An arginine sits on one strand of the target, a quercetin dioxygenase-like cupin family protein from Nocardioides, close to an aspartate and a group of histidines. Facing this surface is an 81-residue helical minibinder. All the structures here are computed rather than measured, and so is every verdict on whether binding rises, falls or holds steady.

The target: MEAVSLVRLGHEHLSRAAGATAGRSSVTVHGGQGYALHQTLIALAAGHGLDEHRHTGEATLQVVHGTVDLVTSDETVRLRTGDHAVVPAAAHSVAASEDSVVLLTTTAGH

The starting binder: RTFSYDEVKAIFRENAGEDFDFDILMIQSGLPGGELTRAEALEFLAAVDRSIRRPGNYSREEARRIRAARRRLARLVRRSR

Modelled complex:
Amino acid sequence: MEAVSLVRLGHEHLSRAAGATAGRSSVTVHGGQGYALHQTLIALAAGHGLDEHRHTGEATLQVVHGTVDLVTSDETVRLRTGDHAVVPAAAHSVAASEDSVVLLTTTAGH
Amino acid sequence: RTFSYDEVKAIFRENAGEDFDFDILMIQSGLPGGELTRAEALEFLAAVDRSIRRPGNYSREEARRIRAARRRLARLVRRSR
């Protein structure tokens, strides 16, 4: 059993995001074939984000560093370092107002 | 027929390289990260297409490699009918 520092891993991926044309970088912390739970660490350079999408299962978003907006058609919820939100089933997007690192946890639907 | 997450990831890693946005495109496709149905594989292909079309997202060479990976997956999906 090995622990992973999301803070250190996040710093590494922010450096990669800064060098990437798309302004983002990610790594699977837990998941893959055979797992019901999937966790992805996502680094977003300021002004970048995740395009609109939806999840078939349950999803949560935790902010490890920075500030992001979780955007739906009905509302925008601003999340800062240490914040946690349950991601709605409805279509949503994520926008980083500053360099940010988030942990997305999802499950398979149905 | 289903397609395993690792099978699809391997196709893209082999052709497009380690730094390809695979995990992010899976997320933006709304996919669970497990096995993909045929319909889910088609949704992923659509997400790849959108990502390639986004100006400045990839270099010309990166886009070429991603298109090659996309074609390989598309063939597998087509043959699964």

In the starting model, the binder's second helix lays Ile24 and Ile27 against the target's strands, while binder Asp21 and Arg54 form salt bridges with target Arg24 and Asp51, respectively. Each round mutates the best binder so far, the working design, and is compared with it.

## Round 1: Position 23

How would binding shift if the binder took on Asp23Leu? It would likely weaken. Asp23, in the second helix, hydrogen-bonds to target Thr28, and with leucine there the binder cannot be placed reliably. Leucine is similar in size but its side chain cannot accept a hydrogen bond, which may explain the loss. Aspartate stays.

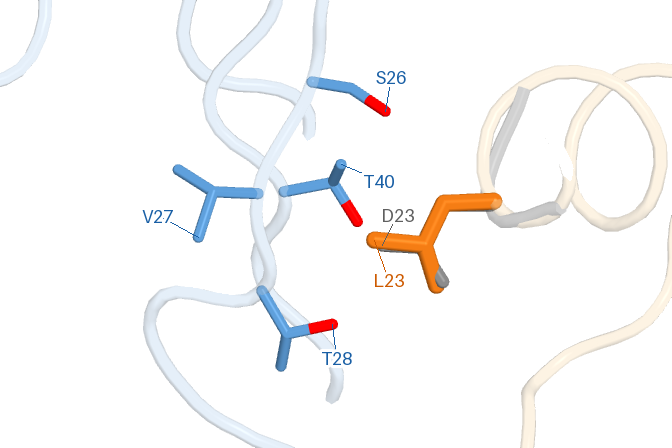
Asp23Leu near target Ser26, Thr28 and Thr40, with the old side chain in gray, the new one in orange and the target's residues in blue. These views use one predicted model apiece and draw its polar contacts as dashes; the text follows the consensus of the predictions, so the two can differ.

## Round 2: Positions 24, 27 and 30

Are Ile24Val, Ile27Arg and Gly30Glu together likely to harm binding? Yes, they probably do. Binder Ile24 rests on target Arg24 and Ser26, and Ile27 on target Thr40, His53 and Leu104, while Gly30 only grazes the target from the next loop. The variant has no dependable binding mode and is dropped. A long, charged arginine seems ill suited to a spot beside leucine, but any of the mutations could be responsible.

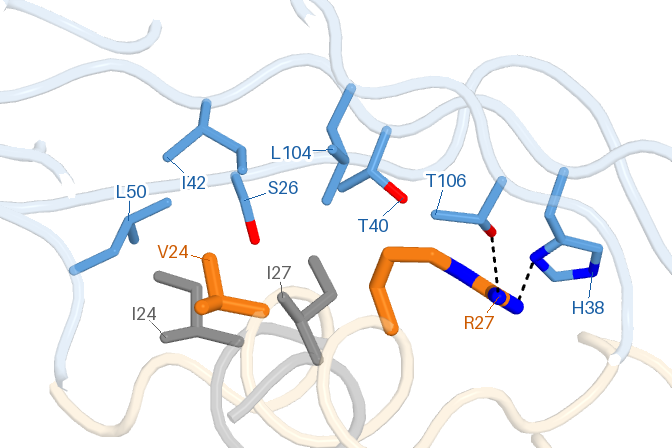
Ile27Arg and Ile24Val among target Ser26, Thr40, Ile42, Leu50 and Leu104.

## Round 3: Position 35

Is the Glu35Lys variant a stronger binder? No, it is predicted to bind about as well. Old and new side chains alike just brush target Gln33 from a binder loop. That neighbor is uncharged and the contact light, so reversing the charge plausibly matters little. The working design keeps glutamate.

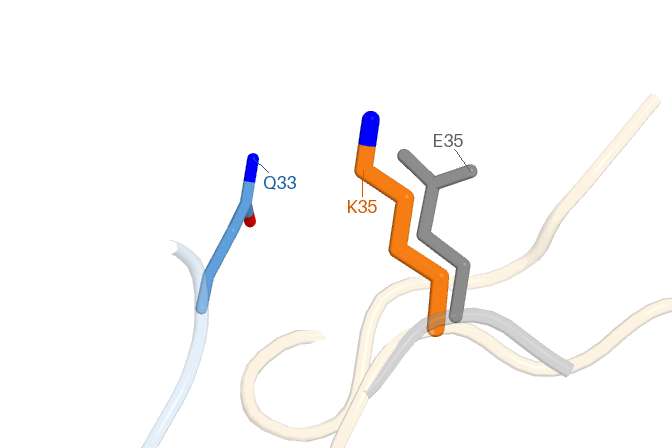
Glu35Lys beside target Gln33.

## Round 4: Position 24

How does Ile24Trp compare with the working design? It probably matches it. The tryptophan still lies against target Arg24, reaches target Leu50, and has a backbone hydrogen bond with target Ser26. Binder Tyr5 and Asp21 gain hydrogen bonds to the same strand, but Asp21 loses its salt bridge with Arg24. There appears to be room for a large ring, with gains and losses canceling out. Isoleucine is retained.

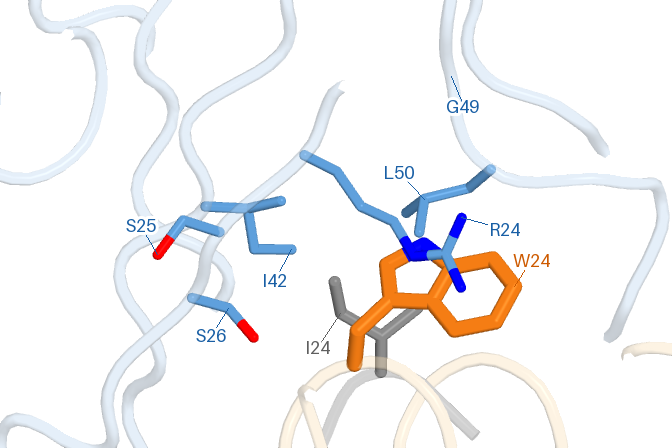
Ile24Trp with target Arg24, Ser26, Ile42 and Leu50.

## Round 5: Position 51

What would Ser51Asp do to binding? It would probably strengthen it. The serine, in the binder's third helix, has no lasting contact with the target, whereas the aspartate forms a salt bridge with target Arg24. Binder Asp21 gives up that arginine and hydrogen-bonds to the side chain and backbone of target Ser26.

Both binder aspartates now have partners, which seems to outweigh the new charge sitting near the target's own Asp51. Ser51Asp joins the working design.

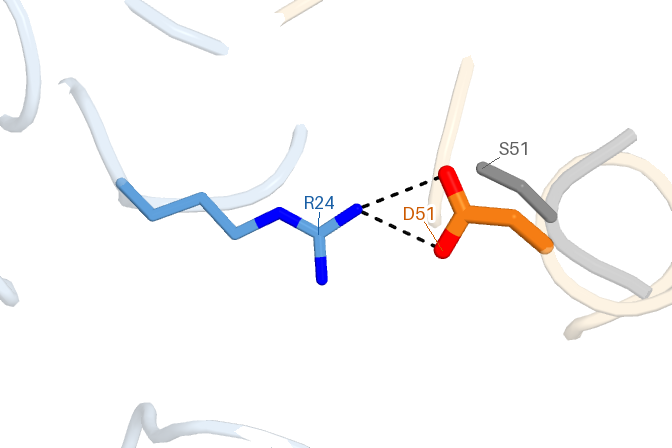
Ser51Asp facing target Arg24.

## Round 6: Positions 32 and 59

Is combining Pro32Val with Ser59Thr likely to hurt binding? No, it likely helps. Binder Pro32, in a loop, touches target Ala108 and has a backbone hydrogen bond with target His38. Valine lacks that bond but nestles against His38, Thr107 and Ala108. Binder position 59 remains at the fringe of target Thr21.

The broader packing is a plausible source of the gain, though neither mutation is tested alone. Both carry forward.

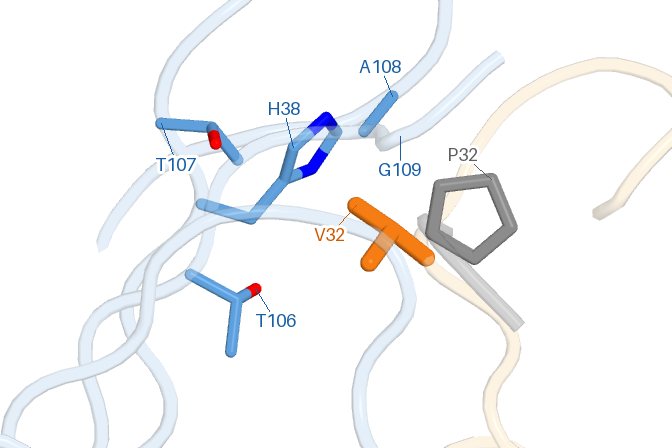
Pro32Val against target His38, Thr107 and Ala108.

## Round 7: Positions 15 and 57

Do Asn15Leu and Asn57Gln make a stronger binder? No, the prediction is a much weaker one. Position 15, in the binder's first helix, has no stable target contact either way. Binder Asn57, in a loop, pairs its backbone with that of target Ala22, while glutamine only skims the area. Binder Tyr58 also loses its hydrogen bond to target Arg24, and binder Arg54 its packing on target Asp51.

The lost contacts point toward the loop, although this round cannot separate the mutations. Neither is kept.

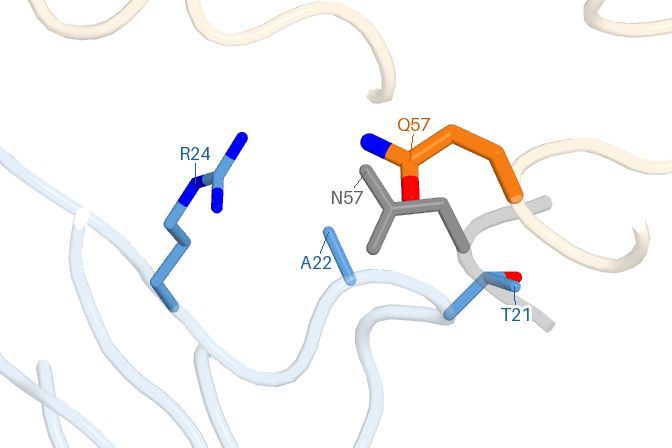
Asn57Gln near target Thr21, Ala22 and Arg24.

## Round 8: Positions 23, 28 and 51

How does a variant with Asp23Leu, Gln28Asn and Asp51Glu measure up? It probably falls far short of the working design. The original residues all make polar contacts: binder Asp23 with target Thr28, binder Gln28 with the backbone of target Asp51, and binder Asp51 with target Arg24. No trustworthy complex emerges, and the variant is set aside. Asp23Leu was already unfavorable alone, so we learn little about shortening residue 28 or lengthening residue 51.

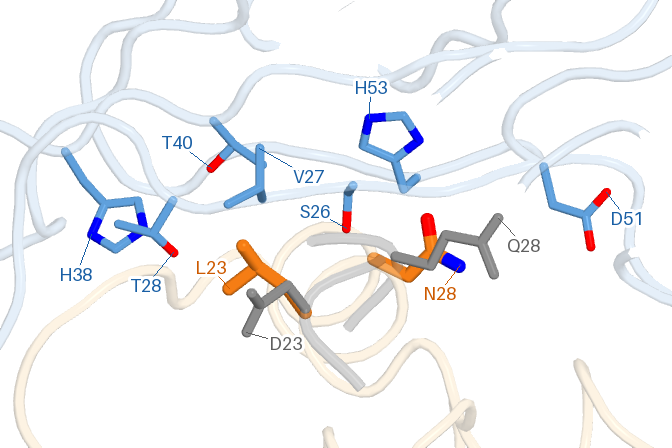
Gln28Asn and Asp23Leu with target Thr28, Asp51 and His53.

## Round 9: Position 57

How would binding respond to Asn57Gln alone? It would likely weaken sharply. The backbone bond to target Ala22 disappears again, along with the contacts of binder Tyr58 with target Arg24 and binder Arg54 with target Asp51.

In this setting, one extra methylene seems to unsettle the loop, perhaps because asparagine suits its backbone shape. That could account for round 7. The mutation is not adopted here.

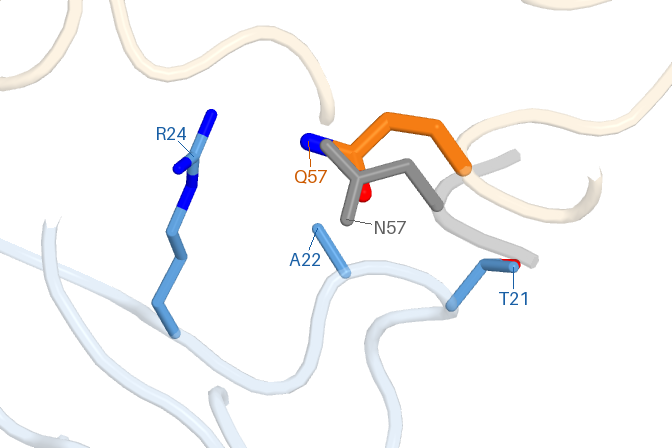
Asn57Gln alongside target Thr21, Ala22 and Arg24.

## Round 10: Positions 21, 27 and 30

Would Asp21Glu, Ile27Leu and Gly30Asp be harmful to binding? Yes, the expected damage is large. Binder Asp21 had been bonded to target Ser26, Ile27 seated on target Thr40, His53 and Leu104, and Gly30 in glancing contact nearby. The variant's placement is too uncertain to show new contacts.

Even conservative swaps alter reach and branching, and replacing glycine restricts the backbone, so no single cause stands out. The working design is unchanged.

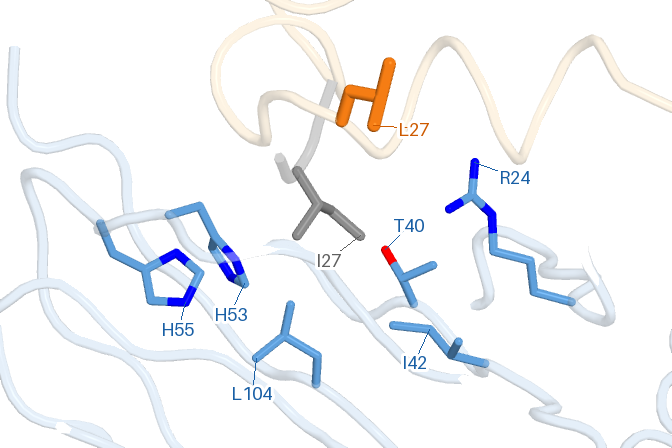
Ile27Leu near target Thr40, His53 and Leu104, with the variant laid onto the earlier design's pose.

## Round 11: Positions 51 and 57

Does the binder grip more tightly with Asp51Glu and Asn57Asp? No, it is predicted to bind far more weakly. Binder Glu51 preserves the salt bridge with target Arg24, but Asp57 loses the backbone bond to target Ala22. The same Arg54 and Tyr58 contacts vanish as in round 9, as does binder Glu62's hydrogen bond to target Thr21.

This suggests another disturbed loop, though the longer acid at 51 may contribute. Both mutations are discarded.

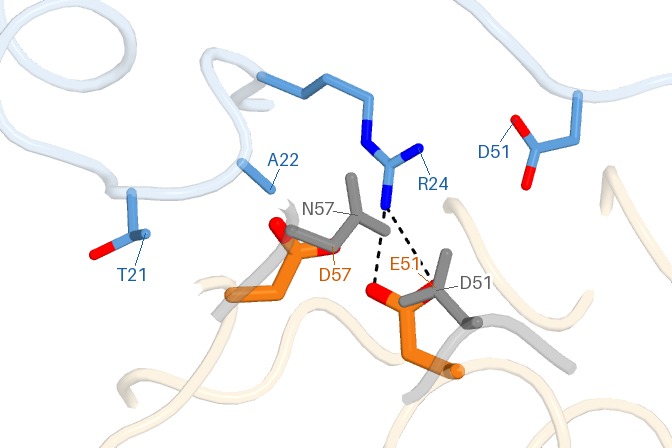
Asp51Glu and Asn57Asp with target Thr21, Ala22, Arg24 and Asp51.

## Round 12: Positions 29, 35 and 57

How do Ser29Ala, Glu35Arg and Asn57Gln fare against the working design? They probably outperform it. Binder position 29, in the second helix, makes no persistent target contact before or after. Arg35 leans on target Gln33, without the hydrogen bond that Glu35 had by now acquired.

Gln57 again lacks the backbone bond to target Ala22, but this time binder Tyr58 holds on to target Arg24 and also settles against Ala22. Keeping the loop's neighboring contacts may therefore matter more than that one bond. Alanine favors helices and could steady the binder, yet the contacts do not reveal which mutation makes the difference. All three go forward.

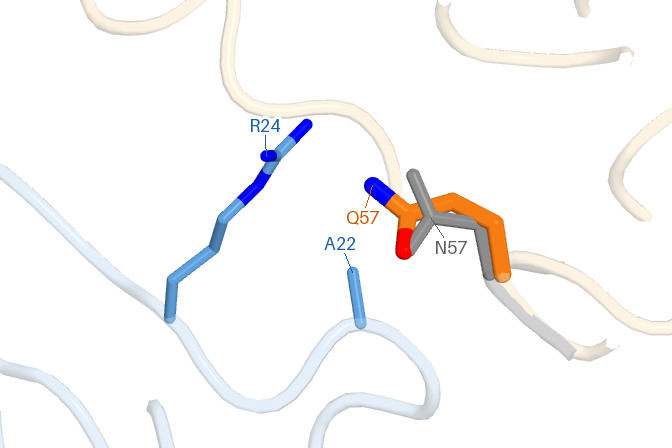
Asn57Gln next to target Ala22 and Arg24.

## Round 13: Position 62

What happens to binding with Glu62Ser? It would likely weaken. Glu62, in the binder's fourth helix, hydrogen-bonds to target Thr21, and serine is presumably too short to do the same. Binder Asp19 picks up Thr21, but binder Tyr58 loses its bond to target Arg24. Glutamate stays.

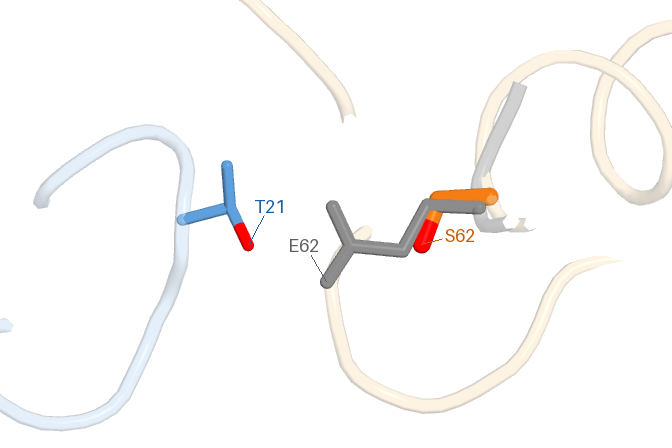
Glu62Ser near target Thr21.

## Round 14: Position 15

Is Asn15Leu by itself likely to be detrimental? No, it is likely beneficial. Neither residue engages the target consistently, so contacts do not explain the gain. Leucine suits a helix better than asparagine and may stabilize the binder's first helix. The mutation enters the working design, a reminder that one half of an unfavorable pair, as in round 7, can still be useful.

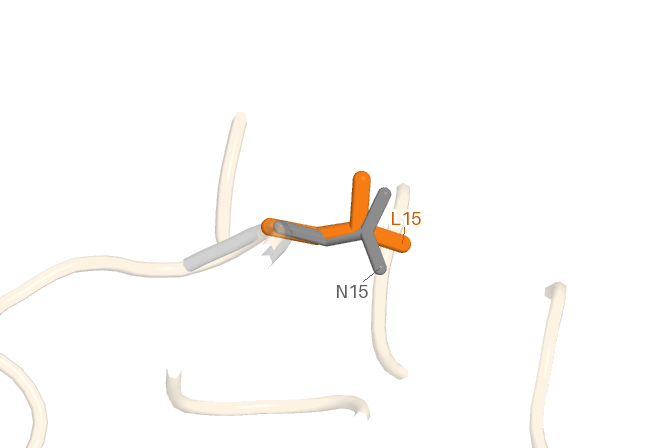
Asn15Leu, with no target residue close enough to be drawn.

## Round 15: Position 62

Is the Glu62His variant a stronger binder? No, it is modelled as weaker. Histidine keeps a hydrogen bond to target Thr21 and packs against it, and binder Gln57 moves onto target Ala22. Further away, however, binder Asp23 loses its bond to target Thr28. Reaching Thr21 is apparently not enough if the binder sits differently elsewhere. The mutation is left out.

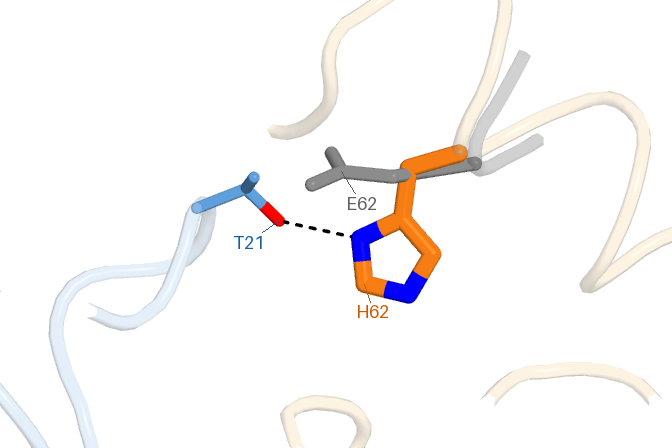
Glu62His beside target Thr21.

## Round 16: Position 28

Where does Gln28Val stand relative to the working design? It probably ranks far below it. From the second helix, binder Gln28 hydrogen-bonds to target Arg24 and to the backbone of target Asp51, and packs against that aspartate. Valine scarcely reaches target Asp51 and His53, and binder Tyr58 slips off target Ala22.

A short, nonpolar side chain seems unable to replace an amide linking these polar groups. Glutamine remains.

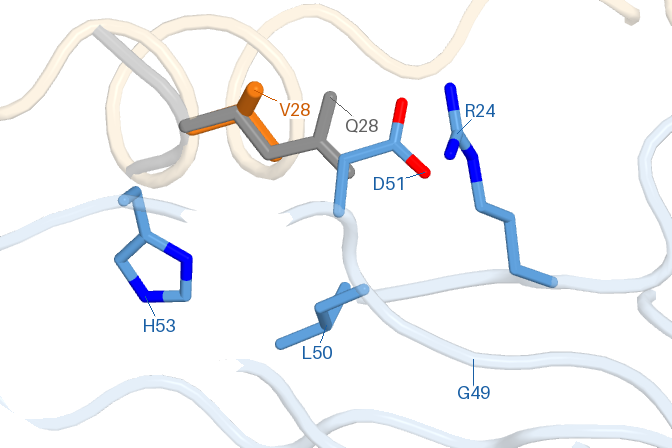
Gln28Val with target Arg24, Asp51 and His53.

## Round 17: Position 62

How would binding change with Glu62Tyr? It would likely drop steeply. The tyrosine finds no regular partner in place of glutamate's bond to target Thr21. Binder Gln57 gains packing on target Ala22, but binder Tyr58 again loses target Arg24.

Short, ring-shaped and bulky replacements have each cost a hydrogen bond elsewhere, suggesting that Glu62 helps position the binder as a whole. It is kept.

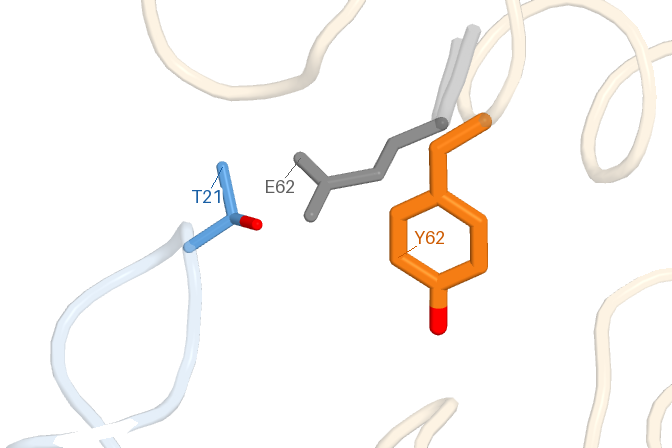
Glu62Tyr near target Thr21.

## What the target wants

The best design is the one from round 14, carrying Asn15Leu, Ser29Ala, Pro32Val, Glu35Arg, Ser51Asp, Asn57Gln and Ser59Thr. It is predicted to bind far better than the start, and its interface is modelled with confidence.

The final binder: RTFSYDEVKAIFRELAGEDFDFDILMIQAGLVGGRLTRAEALEFLAAVDRDIRRPGQYTREEARRIRAARRRLARLVRRSR

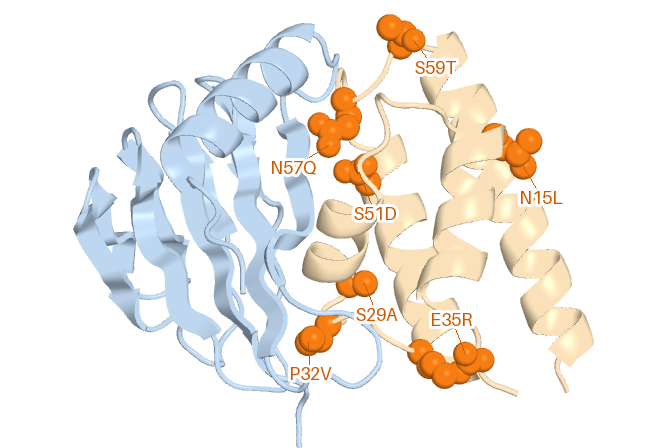
The whole final complex, with the target in pale blue, the binder in pale orange and the side chains that differ from the start as orange spheres.

The predictions favor surrounding target Arg24 with complementary side chains: binder Asp51 for a salt bridge, Gln28 and Tyr58 for hydrogen bonds, and Ile24 for packing, where tryptophan is also tolerated. Binder Arg54 supplies the opposite charge for target Asp51.

Next to this polar cluster, the favored design has compact hydrophobic residues, with binder Ile27 on target Thr40, His53 and Leu104, and binder Val32 on target His38 and Ala108. The target's hydroxyl groups are met by acids: binder Asp21 at Ser26, Asp23 at Thr28 and Glu62 at Thr21. Away from direct contact, the predictions prefer leucine to asparagine at binder position 15.

In the binder, they argue against leucine at 23, valine at 28, and serine, histidine or tyrosine at 62. Changes at 57 call for care, since glutamine there is favored only in company with other mutations, in a design where Tyr58 keeps its hold on target Arg24.